# Fitting a nanobody to a charged site on ornithine carbamoyltransferase

This site on an Actinomycetes ornithine carbamoyltransferase posed a problem of mixed chemistry. Acidic and basic side chains, many on loops, surrounded a phenylalanine and a leucine. A binder had to cover the nonpolar surface while compensating nearby charges for the water it displaced.

Target sequence: MTRHFLRDDDLSPPEQAEILQLAAELKKDPLSHRPLEGPRGVAVIFDKTSTRTRFSFEMGIAQLGGHAVVVDARSTQLGRDETLGDTAKVLSRYVDAIVWRTFGQDRLTAMAAAATVPVVNALSDQFHPCQVLADLQTITERKGSLPGLKLSYFGDGANNMAHSLLLGGATAGIHVTIAAPGTFAPTTRCGSPPKGAPRPPARP

Starting nanobody: QVQLQESGGGLVQAGGSLRLSCVASGRPVSDLPNVWFRQAPGKERKFVAAIYGDDTDYAESVKGRFTISRDNAKNTVHLQMNSLKPEDTAVYYCHSEDDPTYYQYWGKGTQVTVSS

Co-folded model of the target and the binder:
């Protein structure tokens, strides 16, 4: 019942296209859609905070009519004696959505399993789905249409951006190629993470 | 560019202890989040512990048994693992990431094997 956004293929191709169209409308007129008006509360949790990311979510949520409750994990008592499931239940009582930048994808999965409100992955070790939506928006602005495009990513094929670009690009109908350094692709010596979970199947 | 090298893994009996080290180069460990993950054979990689600034965090399965710490003078992060169980058997990876580039740094891993 509750929908989450933990990885790029949590969106169907029509849903992704709808979000990209909405993002284009909001870029032209940031106040044109106010789905969080009320205001509805959104918890924004950072295991590692940055000023730019914090401002981006705070202002984005405010422009949608909502109120961001920014929680620096280092300063909160919520997780000290509680499981992630208990934290998810508590937050679900006070906010309408949870945005979380954390290190482990498994922690996002645990949060989402217990939450009764949407959980959104702001960044994890395996996926960076919100960034890929922004990348797809930029590509659309420059190329006009996504299906059928060919895209090459040069870098570590096992990192979160490569994983998300493969999933999110495939959802958009893009033929994505990961061009990792050939002599280093089978080794972790290049700072690559271990191979992640099997890739989710592409969805037409 | 940051490079991470783990050490301290090995074979230990259940109930025993090990201390893992992750030596960083390229940037001070005080400037980056430092994270331990582990991956058992055939399983997905899982979060173990993190330290960033003065804050620490632990997976529920290791709370009270594992302690993450940082030695800034040696540019090293440690994971003290006590009361080890066979289910702690895994390759342990040291991890960090850089903002705003989001580039991830991984060590090669160190094997921890806990015999029953």
């Amino acid at each position: 019942m509750t929908r989450h956004f933990l990885r790029d293929d949590d969106l169907s191709p029509p849903e992704q296209a709808e979000i990209l169209q909405l993002a284009a409308e909001l870029k032209k007129d940031p106040l044109s859609h106010r789905p969080l008006e009320g205001p509805r509360g959104v918890a924004v949790i950072f295991d590692k905070t940055s000023t730019r990311t914090r401002f981006s979510f705070e202002m984005g949520i405010a422009q949608l009519g909502g109120h961001a409750v920014v929680v620096d994990a280092r300063s909160t008592q919520l997780g000290r004696d509680e499981t992630l499931g208990d934290t998810a239940k508590v937050l679900s009582r006070y906010v309408d959505a949870i945005v979380w930048r954390t290190f482990g994808q498994d922690r996002l999965t645990a949060m989402a399993a217990a939450a009764t409100v949407p959980v959104v992955n702001a960044l994890s070790d395996q996926f960076h789905p919100c960034q890929v939506l922004a990348d797809l928006q930029t590509i659309t602005e420059r190329k006009g249409s996504l299906p059928g495009l060919k895209l090459s990513y040069f870098g570590d094929g096992a990192n979160n951006m490569a994983h998300s670009l493969l999933l999110g690009g495939a959802t958009a109908g893009i033929h994505v190629t990961i061009a990792a350094p050939g002599t280093f692709a089978p080794t972790t010596r290049c700072g690559s993470p271990p191979k992640g979970a099997p890739r989710p199947p592409a969805r037409p | 560019q940051v490079q991470l090298q783990e050490s301290g893994g090995g074979l230990v009996q259940a109930g025993g202890s090990l201390r893992l080290s992750c030596v960083a180069s390229g940037r001070p460990v005080s400037d980056l989040p430092n994270v331990w993950f582990r991956q058992a054979p055939g399983k997905e990689r899982k979060f173990v512990a993190a330290i960033y600034g003065d804050d620490t965090d632990y997976a529920e399965s290791v709370k009270g048994r594992f302690t993450i710490s940082r030695d800034n003078a040696k540019n090293t992060v440690h994971l003290q693992m006590n009361s080890l169980k066979p289910e702690d058997t895994a390759v342990y990876y040291c991890h960090s990431e850089d903002d705003p580039t989001y580039y991830q740094y991984w060590g090669k891993g160190t094997q921890v094997t806990v015999s029953s």

No experiments were involved: all structures and binding effects were computational predictions. Numbering is sequential along each chain, with no antibody scheme applied. Each mutant was compared with the reference, meaning the best design up to that point.

## D55N

Binder D55, in CDR2, lay against target R74 and close to the like charge of target D72. The mutant with asparagine was predicted to bind better and became the reference. N55 kept the R74 contact, while a shifted pose brought binder Y52 against target D47 and F103. Removing the charge probably relieved repulsion from D72.

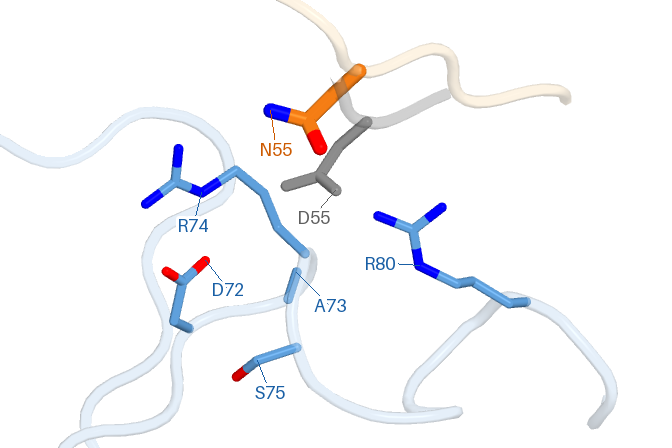
D55N near target D72 and R74, with the old side chain gray, the new one orange and target residues blue. Here and below, any dashes link polar atoms that lie close in one sampled model; the text goes by what most predictions agree on, which may be fewer bonds.

## A50R

Binder A50, also in CDR2, rested on target F103. Arginine here was predicted to be highly damaging. No reliable pose emerged, plausibly because a long, charged side chain could not fit where a methyl group had met the ring.

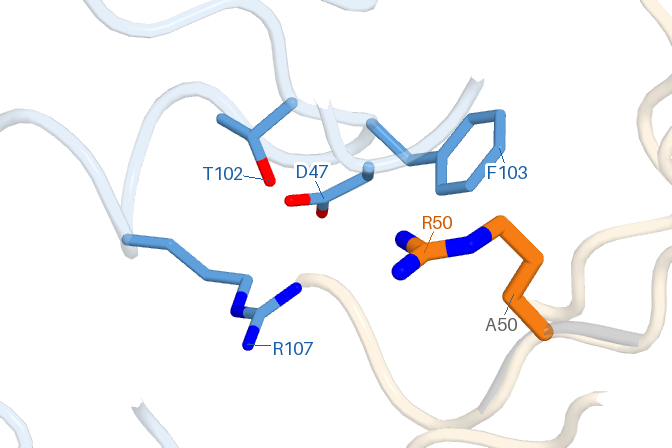
A50R laid onto the earlier pose, with target D47, F103 and R107.

## V35I

In CDR1, binder V35 also touched target F103. Adding one carbon with isoleucine was expected to reduce affinity sharply. I35 still reached F103, but the pose moved, and binder W106 lost contact with target D125 as binder Q104 gained it. The packing around F103 may have had no room to spare.

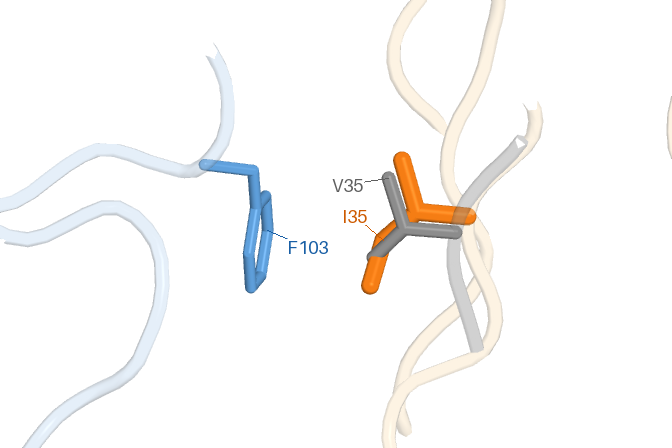
V35I beside target F103.

## E97Q

Binder E97, in CDR3, formed a salt bridge with target R101. The glutamine mutant was predicted to bind far worse and could not be placed with confidence. Since glutamine nearly matches glutamate in shape, the missing charge was the likely cause.

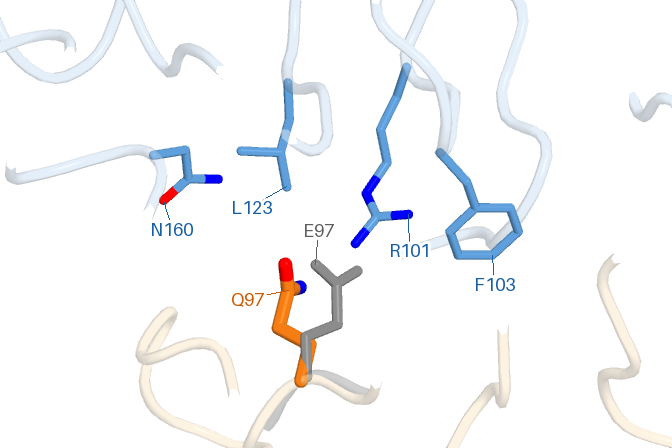
E97Q laid onto the earlier pose, with target R101, F103, L123 and N160.

## Q104L

Binder Q104, in CDR3, hydrogen-bonded to the backbone of target D125 and N160 and lay against N159 and N160. Replacement with leucine was predicted to be severely damaging. The binding mode became uncertain, perhaps because leucine offered those backbone groups no hydrogen-bonding partner.

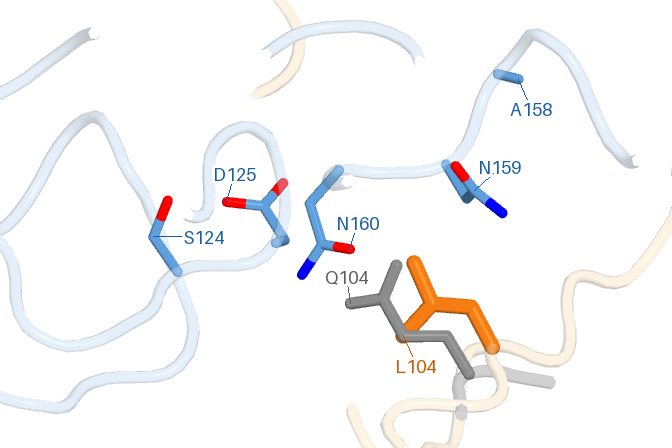
Q104L near target D125, N159 and N160.

## N55F

Binder N55 contacted target R74 in the reference. Phenylalanine was expected to reduce affinity. The ring touched target D47, A73 and R74, but binder Y52 lost its contacts with target D47 and F103, and binder W106 lost target D125. The added bulk seemed to cost more elsewhere than it gained locally.

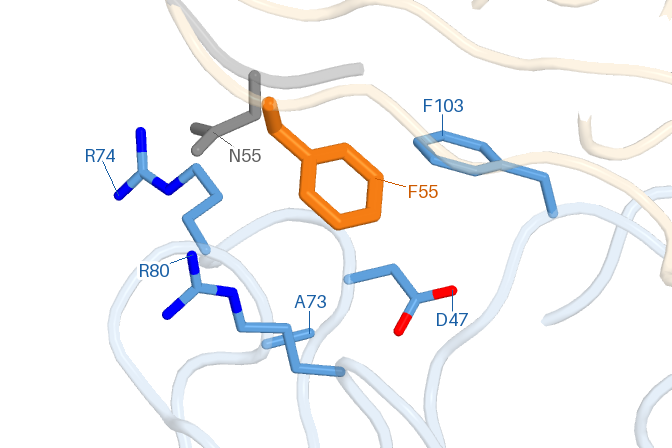
N55F among target D47, A73 and R74.

## D99L

Binder D99, in CDR3, lay against target K48 and formed a salt bridge with it. With leucine, the nanobody was predicted to bind much worse. It had no dependable pose, consistent with a hydrocarbon being a poor partner for the lysine's charged tip.

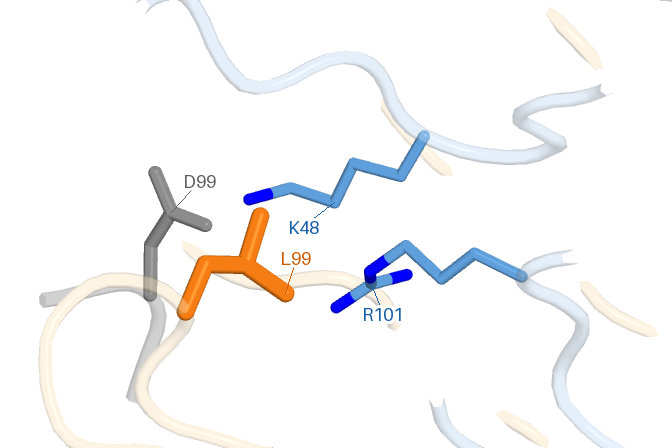
D99L laid onto the earlier pose, with target K48 and R101.

## D99F

The same binder aspartate, paired with target K48, was next replaced by phenylalanine. This was expected to reduce affinity greatly. Again the complex could not be modelled confidently. Aromatic rings can interact favorably with lysine, but here that apparently could not substitute for a small, polar side chain.

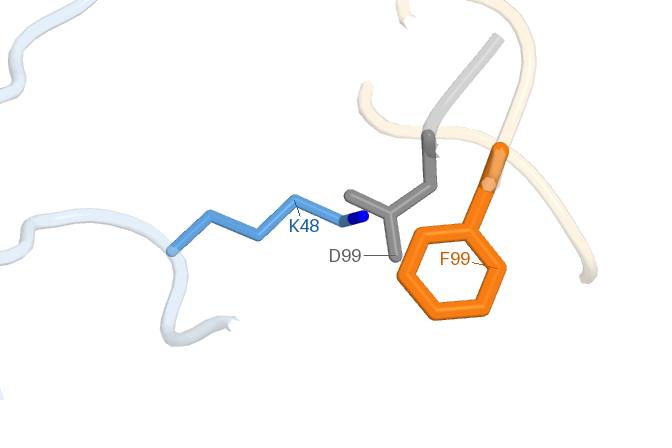
D99F laid onto the earlier pose, with target K48.

## Y103G

Binder Y103, in CDR3, had no consistent contact with the target. Its replacement with glycine was predicted to be very damaging, and no convincing pose remained. The contacts did not explain this, although removing a ring and freeing the backbone might have unsettled CDR3.

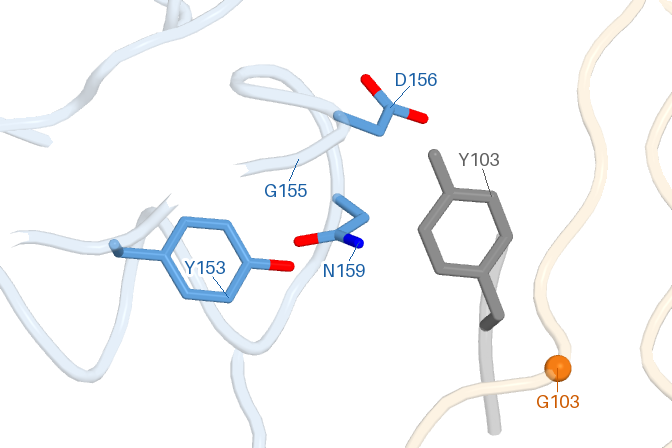
Y103G with target Y153, G155, D156 and N159.

## Y52F

Binder Y52, in CDR2, hydrogen-bonded to the backbone of target D47 and touched D47 and F103. Phenylalanine, which lacks only the hydroxyl, was predicted to bind worse. F52 lay against target K48 instead, and a new salt bridge between binder E44 and target R189 did not compensate. The hydroxyl had probably helped position the ring.

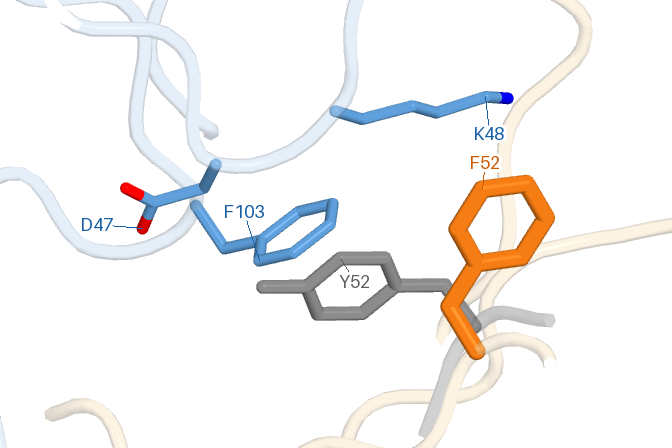
Y52F near target D47, K48 and F103.

## D99N

Asparagine at binder position 99 preserved the shape of the aspartate that had bridged to target K48, without its charge. The replacement was expected to reduce affinity, though less than leucine or phenylalanine. N99 still touched K48 in a shifted pose, but the salt bridge was gone. Both charge and small, polar character seemed to matter.

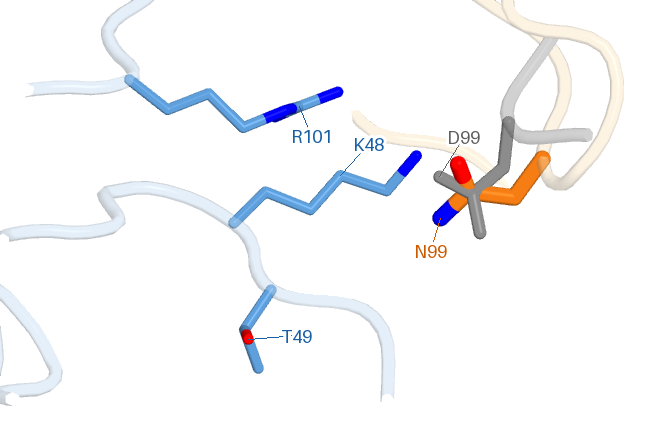
D99N near target K48, T49 and R101.

## N55S

Binder N55, still against target R74, was shortened to serine. This was predicted to be advantageous, and the mutant became the reference. S55 kept the contact and added a hydrogen bond to the R74 backbone. Binder Y52 traded its packing on target D47 and F103 for R74, while binder E97 reached target F103. Taken together, the replacements at 55 suggested a preference for small, neutral, polar side chains.

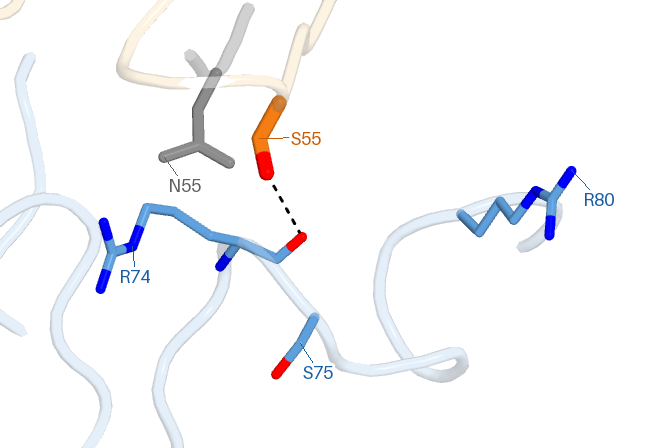
N55S near target R74, S75 and R80.

## Y102D

Binder Y102, in CDR3, had touched target L123 at the start but had no stable contact in the current reference. The aspartate mutant was predicted to bind better and was carried forward. In a shifted pose, D102 formed salt bridges with target K48 and R101 and touched L123. Binder E97 also gained a salt bridge to K48, and binder D98 a backbone hydrogen bond to it. The added acid probably helped organize CDR3 around these two positive charges.

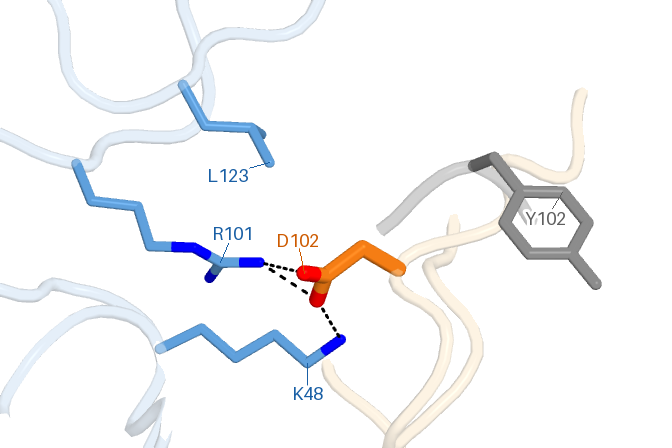
Y102D with target K48, R101 and L123, the old binder laid onto the new pose.

## P33L

Binder P33, in CDR1, packed against target K48 and F103. Leucine was expected to reduce affinity substantially. It kept both contacts, but the pose moved. Binder S55 and Q104 gained hydrogen bonds to target R74 and the S124 backbone, respectively, while binder Y52 lost target R74 and binder E97 lost target F103. Proline's compact, rigid ring may have been what kept this region seated.

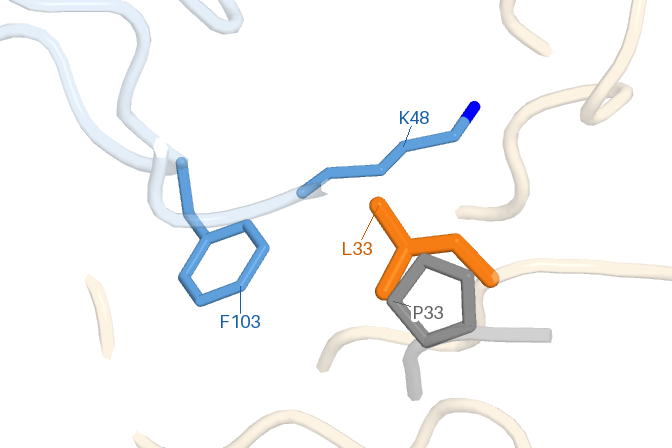
P33L beside target K48 and F103.

## T56I

Binder T56, in CDR2, only grazed target R80. The mutant with isoleucine was predicted to bind worse. I56 made no persistent target contact, so the interface offered little explanation. An exposed hydrophobic group may simply have suited this loop less well.

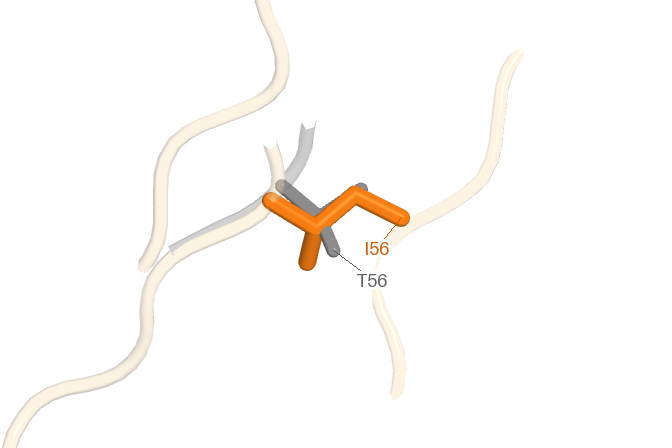
T56I, with no target residue close enough to be drawn.

## Q104H

Binder Q104 still hydrogen-bonded to the backbone of target D125 and N160, touching both and N159. Histidine was predicted to be strongly damaging. H104 contacted D125 and N160 and hydrogen-bonded to N160, but the backbone bonds were lost, the pose shifted, and binder D102 lost its salt bridge to target K48. Alongside Q104L, this suggested a need for glutamine's particular reach and amide geometry.

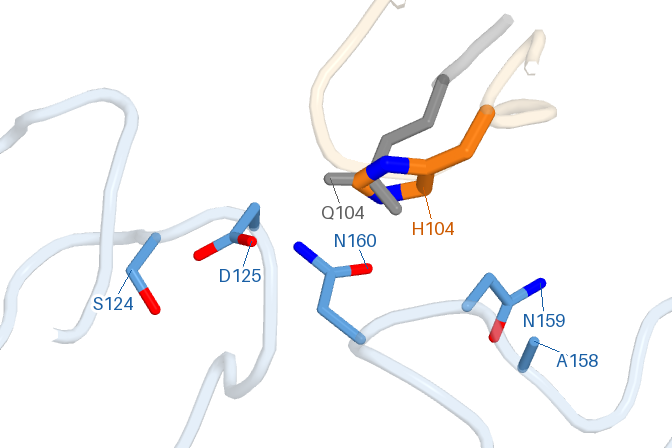
Q104H near target D125, N159 and N160.

## V35W

Binder V35, in contact with target F103, was replaced by tryptophan. The mutant was predicted to bind far worse and yielded no trustworthy pose. As with isoleucine, the likely problem was excess volume next to the target's ring.

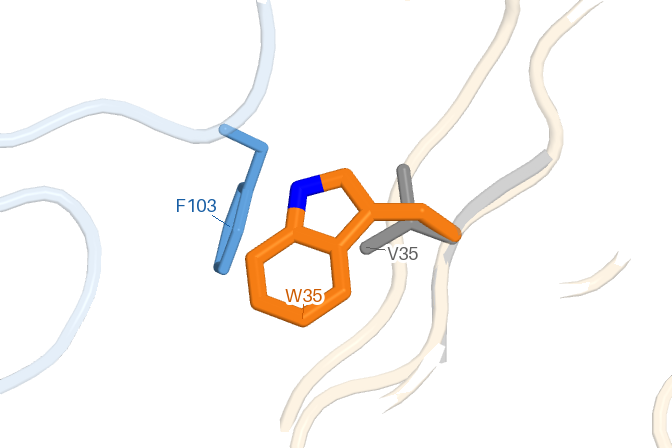
V35W laid onto the earlier pose, with target F103.

## D99F alongside S55 and D102

In this reference, binder D99 touched target K48 without a salt bridge. Phenylalanine in the new setting was expected to reduce affinity steeply. F99 still touched K48, but binder D98 lost its backbone hydrogen bond to that lysine, binder D102 lost its salt bridge to it, and binder E97 lost target F103. Aspartate at 99 therefore seemed to support the surrounding network even without an ion pair of its own.

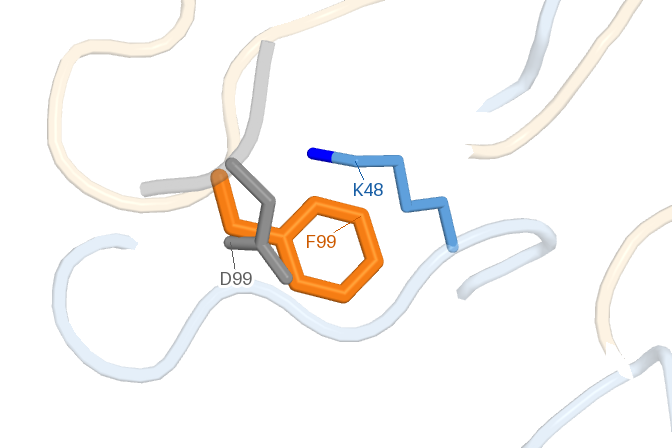
D99F beside target K48.

## The resulting design

The best design carried D55S, reached through asparagine, and Y102D. It was predicted to bind far better than the starting nanobody, with a confidently modelled interface.

Final sequence: QVQLQESGGGLVQAGGSLRLSCVASGRPVSDLPNVWFRQAPGKERKFVAAIYGDSTDYAESVKGRFTISRDNAKNTVHLQMNSLKPEDTAVYYCHSEDDPTDYQYWGKGTQVTVSS

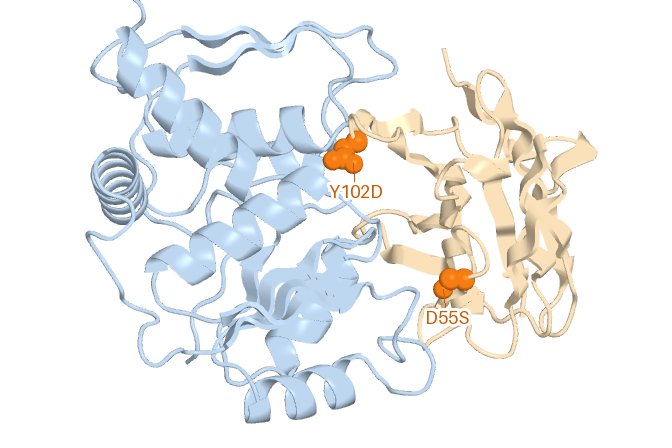
The whole final complex, target pale blue and binder pale orange, with side chains that differ from the start as orange spheres.

## What this target wants from a binder

The predictions favored acidic CDR3 residues facing target K48 and R101. Binder E97 and D102 each bridged to both, with D99 alongside K48. Neutralizing 97 or 99, or making 99 hydrophobic, is best avoided.

Around target F103, the models favored the compact binder residues P33, V35 and A50, and every enlargement tried was predicted to be highly damaging. Binder framework residues F37 and F47 completed that patch, while R45 and D57 paired with target D125 and R107, although these four were never varied.

At the polar edges, the predictions favored glutamine at binder 104 for the backbone of target D125 and N160, and serine at binder 55, which ended up touching target R74 and hydrogen-bonding to R80. An acid or a bulky ring at 55 was less suitable. They also favored keeping binder Y52 with its hydroxyl, along with T56 and Y103, even though the latter two made little or no direct contact.